Researcher: The target is the alpha subunit of geranylgeranyl transferase type-2 from Anisodus, possibly just one domain of it: MHGRPRKAPTSEEQEAYAIKASKLRSLQSQFLQFHHSNIYTREVLDVSAKLLESNPEYYTAWSYRKLVAQHNLNLPEVENNEESIKSILDEEFRLVCYILEEQ

The starting binder is a 78-residue minibinder: RRRRRRRRRRRLFRRLFRRLLELAPLLSKLASAGNSSKKKRAEIILEILDTAREAYNATDDPEQRRIVVEILKAVLNQ

Structure prediction before any mutation:
């Protein structure tokens, strides 16, 4: 019996999909709260990265990550610290490359 | 006929070409920055990353996407 049509998702698969979708909606709500409040912490970088892994075309998250990096590069403790500057750039580069390789 | 696919590919190529044109002045700016300001170079690299991401998303052609990735790798090896 080769070539059977793909079956509809089971009840367990439907529930797993709903849980993942609910988690993504929660992350997006949290991200938008950070964005509105101009939060530039590690937490917003982590949340936005998760959103971008699921939806690489979410421009709002990319745009805000750029603002976060620019803000952090202008911090006095970072401005002349080569290792801190490199860390900020490396993080953004690794995320971009990770997203592109997942394609 | 294949006229629609050729027209769509020409539009995608034009959008990619426009993004590549935006990268050239940024790359020139990076080359000219030298060691005069590490913060300045970092900001130029961030703009290059943002523009390259947009170029990647402007096409669904795997070869064009590979070219964008190679440009990003070259920038980081400087």

What is the site like?

Modeller: It is mostly helical. The target offers aromatic Y59, W62 and F93, nonpolar A69, L73, I85, L89, V96, C97 and L100, polar Q70 and N74, and charged K66, E82, E92 and E101, with E57 and Q103 in loops. Every structure and binding outcome here is computed, and none is measured. The starting binder has no reliable placement on the target.

Researcher: The first mutant is R53E, in the binder's second helix. What happens?

Modeller: Without a settled pose, R53 has no known partners. The mutant is predicted to bind more weakly than the start, which remains the running best. It also lacks a pose, so contacts cannot explain the effect of reversing this charge.

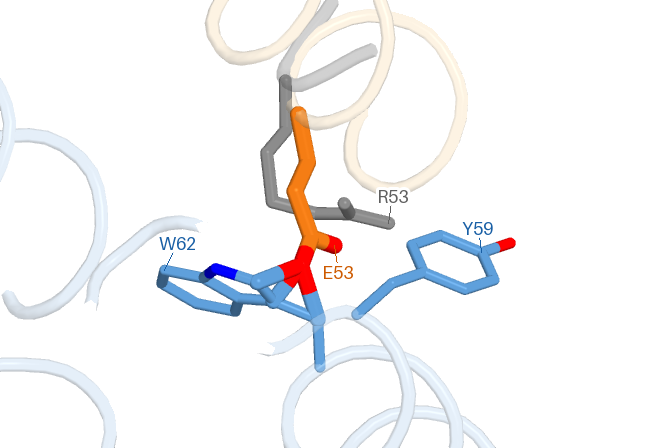
R53E near target Y59 and W62, with the old side chain gray, the new one orange and target residues blue. These views use one predicted model apiece and draw its polar contacts as dashes; the description keeps to bonds found in a majority of the models.

Researcher: What about I45W, in the same helix?

Modeller: I45 has no assignable contacts either. Predicted binding is reduced, and the start is kept. Tryptophan is much bulkier than isoleucine, but with neither design reliably placed, poor fit is only a guess.

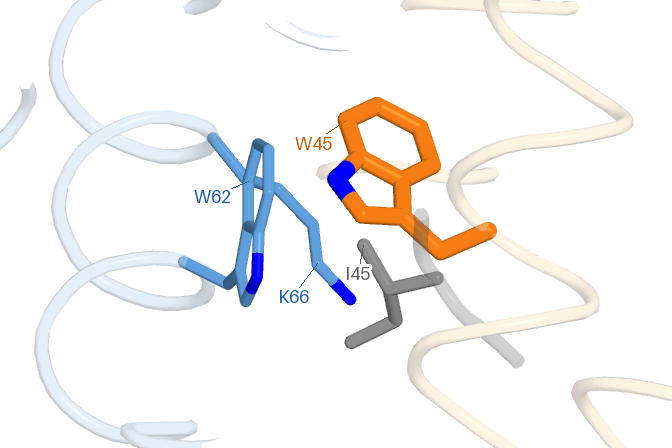
I45W with target W62 and K66, the old binder laid onto the new pose.

Researcher: And K38A, near the beginning of that helix?

Modeller: K38 likewise has no defined partner. The mutation is predicted to boost binding greatly, and this mutant becomes the running best. The binder now takes a definite position, with A38 against target E82. Lysine might seem the better partner for a glutamate, so size or helix stability may matter more than charge here: alanine is compact and favors helices.

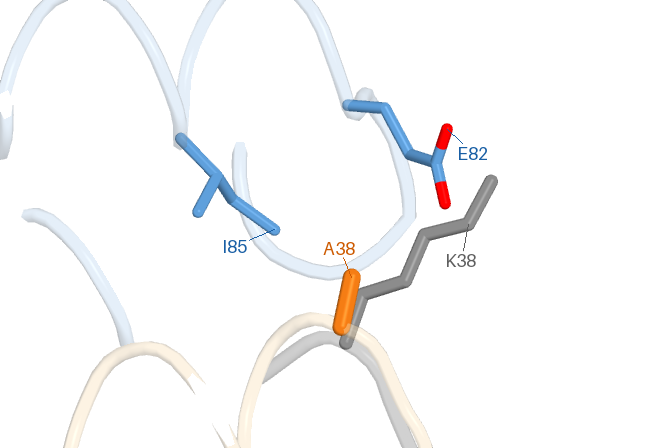
K38A with target E82 and I85.

Researcher: With K38A carried forward, what does E43V do?

Modeller: Binder E43 has no lasting contact with the target in this design. The mutant is predicted to bind far more weakly. V43 makes no lasting contact either, so the interface gives no explanation. Valine branches close to the backbone and is a poorer helix former, which may contribute.

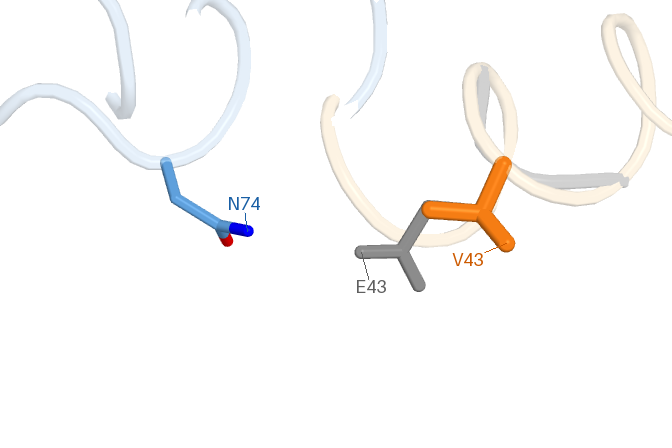
E43V with target N74.

Researcher: How does L72V fare, in the third helix?

Modeller: L72 only grazes target V96 and C97. Predicted binding is sharply reduced, and the pose becomes uncertain. Such light contact hardly accounts for that; perhaps leucine also supports the binder's own fold in a way the shorter valine cannot.

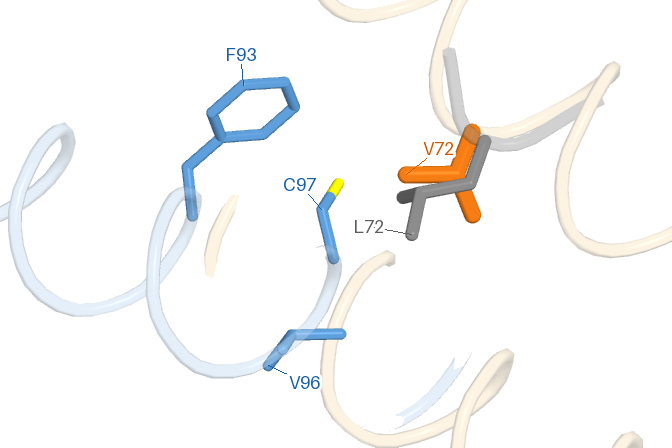
L72V with target F93, V96 and C97.

Researcher: Back in the second helix, what about L46P?

Modeller: L46 nestles against target A69, Q70, L73 and L89. Proline is predicted to diminish binding severely, leaving no dependable pose. It removes a well-placed nonpolar side chain and cannot donate the backbone hydrogen bond a helix needs, so both packing and shape probably suffer.

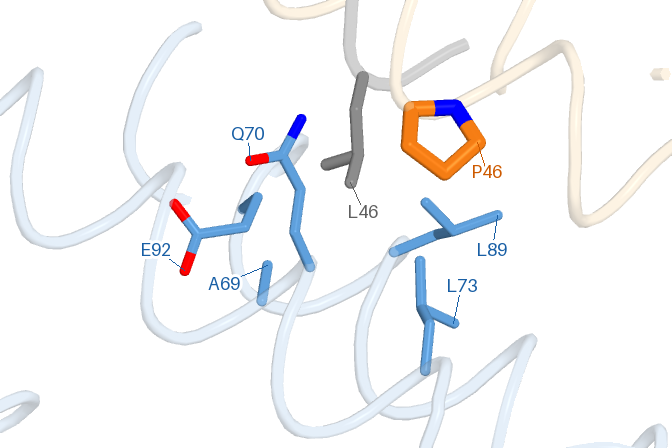
L46P laid onto the earlier design's pose, with target A69, Q70, L73, L89 and E92.

Researcher: What comes of I45E?

Modeller: In the running best, I45 rests on target L89. This mutant is predicted to bind much more weakly, and it has no clear placement. Pressing a charged group against leucine would cost it water without supplying a partner. Together with I45W on the starting design, this suggests a preference for a medium-sized nonpolar residue.

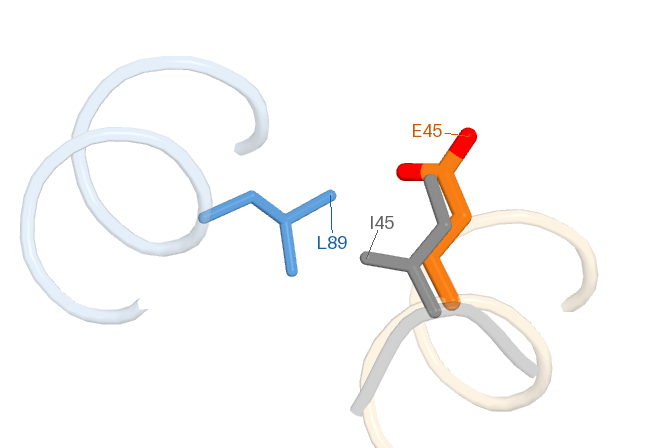
I45E with target L89.

Researcher: And E47A?

Modeller: E47 forms a salt bridge, a pairing of opposite charges, with target K66. Predicted binding is greatly reduced. The binder no longer settles in one place, and since alanine suits helices, the missing charge pair is the likelier cause.

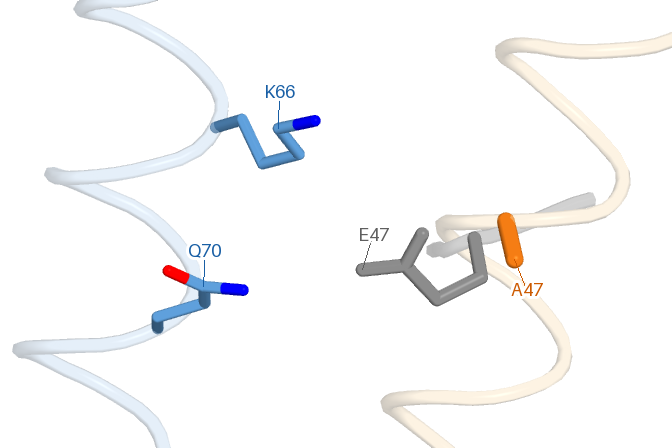
E47A with target K66 and Q70.

Researcher: What does K39E do?

Modeller: K39 hydrogen-bonds to target N74 and lies against target E79, forming a salt bridge with it. The swap is predicted to diminish binding markedly, and no trustworthy pose remains. Glutamate would face another negative charge, plausibly turning attraction into repulsion.

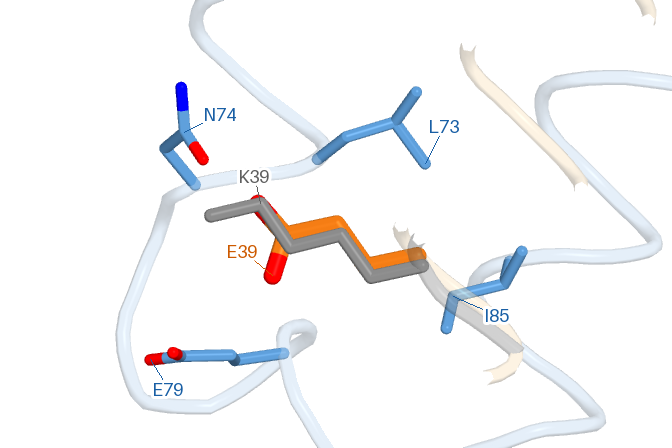
K39E with target L73, N74, E79 and I85.

Researcher: How about D50Q?

Modeller: D50 sits against target K66 and makes a salt bridge to it. The mutant is predicted to bind far more weakly, with its position unresolved. Glutamine is polar but neutral and longer, so K66 seems to need an acid here even with binder E47 still present.

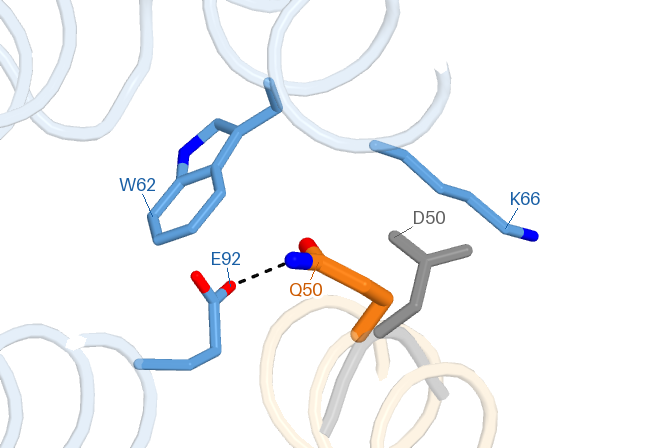
D50Q with target W62, K66 and E92.

Researcher: Position 39 again: what about K39S?

Modeller: It replaces the same lysine that reaches target N74 and E79. Predicted binding is reduced, though less than with K39E. S39 still touches E79 and hydrogen-bonds to the target's L73 backbone. Elsewhere, binder E43, L46 and L72 pick up target N74, E92 and F93 respectively, while binder Y56, V69 and K73 lose target Q103, L100 and C97. Neutral serine presumably avoids repulsion, but the binder appears to shift, giving up grip at the other end of the site.

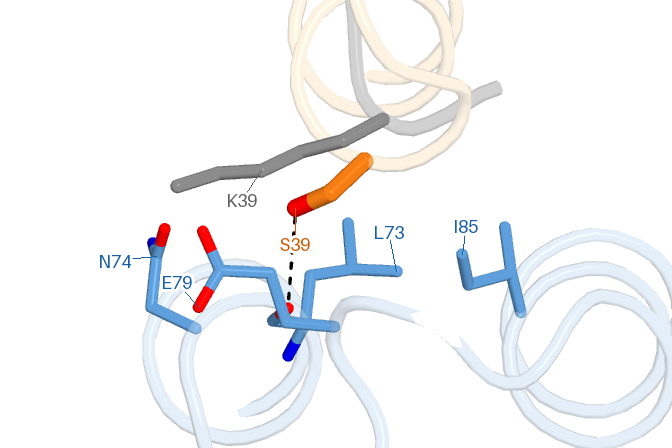
K39S with target L73, N74, E79 and I85.

Researcher: What happens with R53Q?

Modeller: In the running best, R53 lies against the ring of target W62. The mutant is predicted to bind more weakly. Q53 keeps that contact and adds a hydrogen bond to W62, while binder L49 gains target V96, and binder N57 meets target E57 and hydrogen-bonds to the P56 backbone. Added contacts evidently guarantee nothing. Arginine's positive, flat end may suit the aromatic ring better, which would also fit R53E, although that mutant has no pose to inspect.

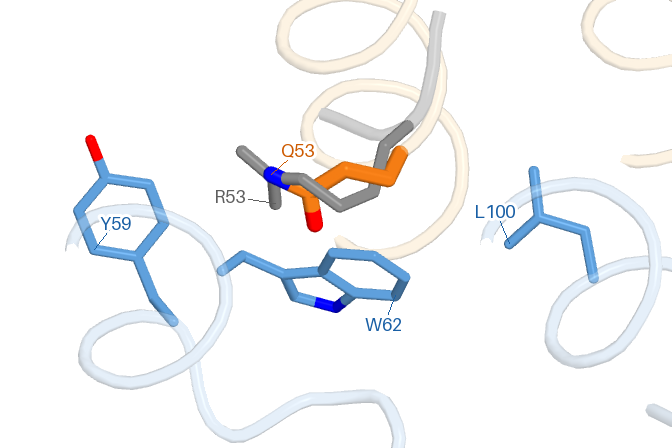
R53Q with target Y59, W62 and L100.

Researcher: And A42Y?

Modeller: A42 tucks against target L73 and L89. Tyrosine is predicted to diminish binding strongly, and the placement becomes unreliable. A space that fits a methyl group probably cannot take a ring without pushing the helices apart.

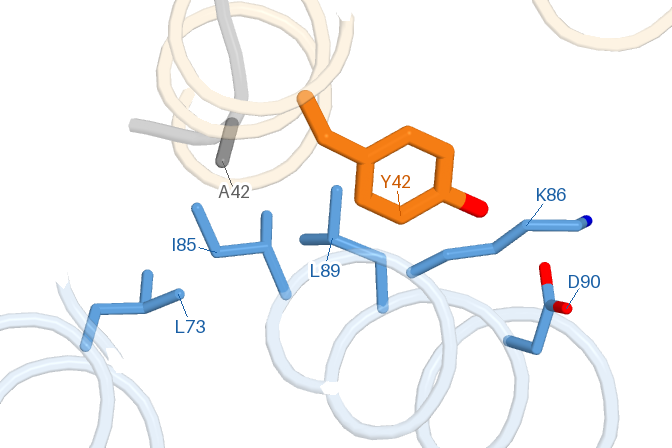
A42Y laid onto the earlier design's pose, with target L73, I85, K86, L89 and D90.

Researcher: What about E47Y?

Modeller: This replaces the glutamate paired with target K66. Predicted binding is again much reduced, with no firm pose. Small alanine and large tyrosine fare alike here, which points to the lost negative charge more than to size.

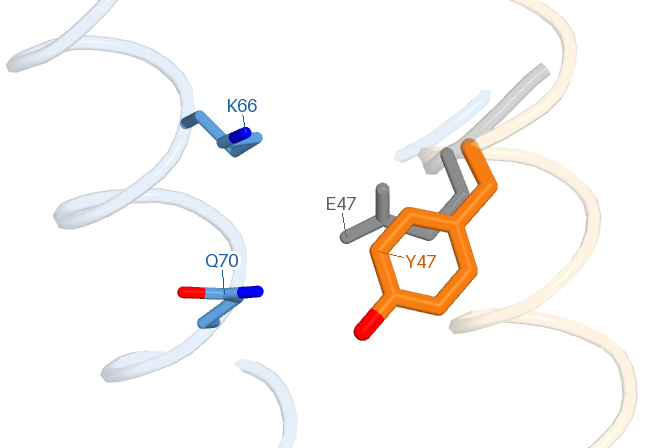
E47Y with target K66 and Q70.

Researcher: In the third helix, what does V69I do?

Modeller: V69 touches target L100. The mutant is predicted to bind more tightly and becomes the running best. I69 keeps L100 and also reaches target E101, so its extra carbon likely fills out the contact. Binder K39 meanwhile loses its packing and salt bridge with target E79, suggesting that this pairing is dispensable.

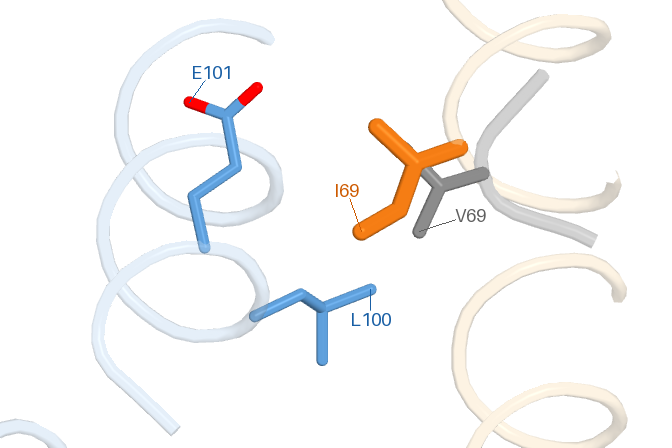
V69I with target L100 and E101.

Researcher: On that K38A/V69I design, what about I69P?

Modeller: I69 leans on target L100 and E101. With proline, predicted binding is reduced. P69 holds no persistent contact with the target, probably because it lacks the reach of isoleucine or valine and may distort the helix.

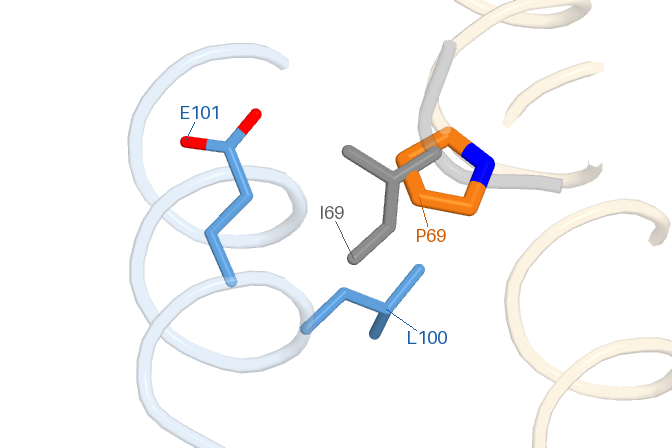
I69P with target L100 and E101.

Researcher: How does Y56H fare, in the second helix?

Modeller: Y56 lies against target L100 and hydrogen-bonds to its backbone. Histidine is predicted to boost binding, and the mutation joins the running best. H56 keeps both interactions and also touches target Q103. Its smaller ring may fit this edge of the site more comfortably while still donating a hydrogen bond.

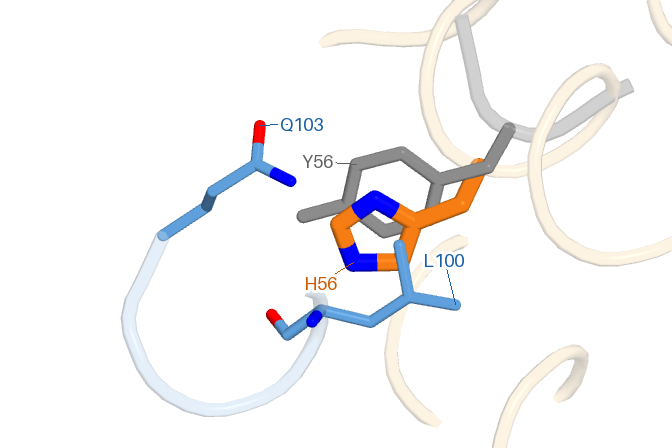
Y56H with target L100 and Q103.

Researcher: And E43H?

Modeller: In the present running best, E43 touches target Q70 and hydrogen-bonds to it. Predicted binding is essentially unchanged, and E43 stays. H43 gives up the hydrogen bond but rests on target Q70 and L73, and binder L46 gains those same neighbors. The packing may offset the lost bond. Given E43V, this position seems to accept some polar alternatives without being freely changeable.

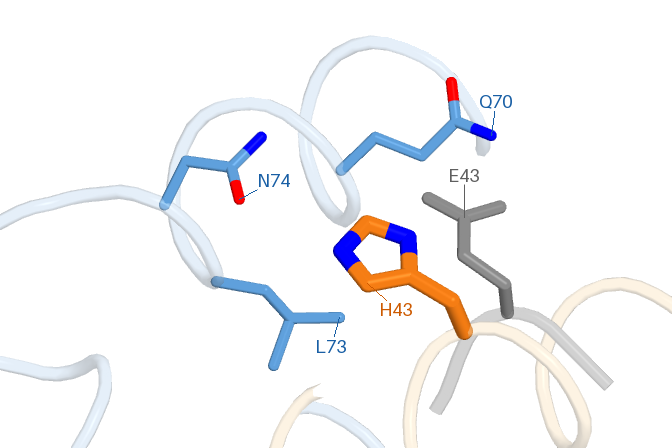
E43H with target Q70, L73 and N74.

Researcher: Which design comes out best overall?

Modeller: K38A/Y56H/V69I, which is predicted to bind far more tightly than the start and has a confidently modelled interface: RRRRRRRRRRRLFRRLFRRLLELAPLLSKLASAGNSSAKKRAEIILEILDTAREAHNATDDPEQRRIVIEILKAVLNQ

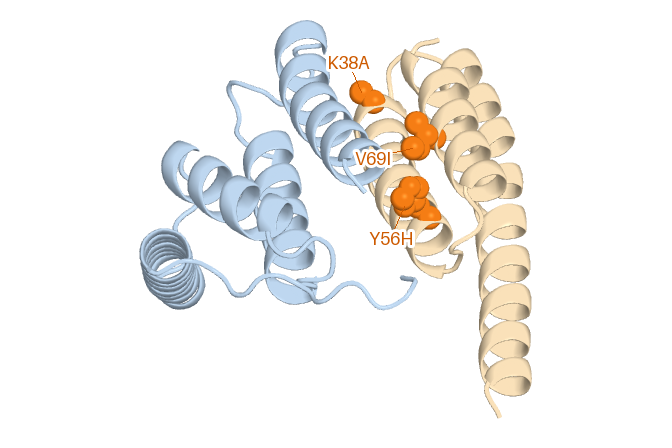
The final complex, with the target pale blue, the binder pale orange and side chains that differ from the start as orange spheres.

Researcher: So what does this target want from a binder?

Modeller: The predictions favor a nonpolar face on the binder's second helix: small A42 against target L73 and L89, medium-sized I45 on L89, and L46 on K66, A69 and L89. Beside it, they favor acids at both binder positions 47 and 50 for target K66, lysine at 39 for N74, arginine at 53 for W62, and histidine at 56 for L100 and Q103. Alanine is preferred over lysine at 38, and glutamate or histidine serves at 43, by target Q70.

On the third helix, they favor isoleucine at 69 for target L100 and E101, and leucine at 72, which ends up on F93. Binder L49, K73 and L76 also touch F93, and K73 pairs with target E101, but no mutant tests those positions.

The predictions argue against proline at 46 or 69, bulky rings at 42 or 45, acids at 39, 45 or 53, valine at 43 or 72, and removing either negative charge that faces target K66.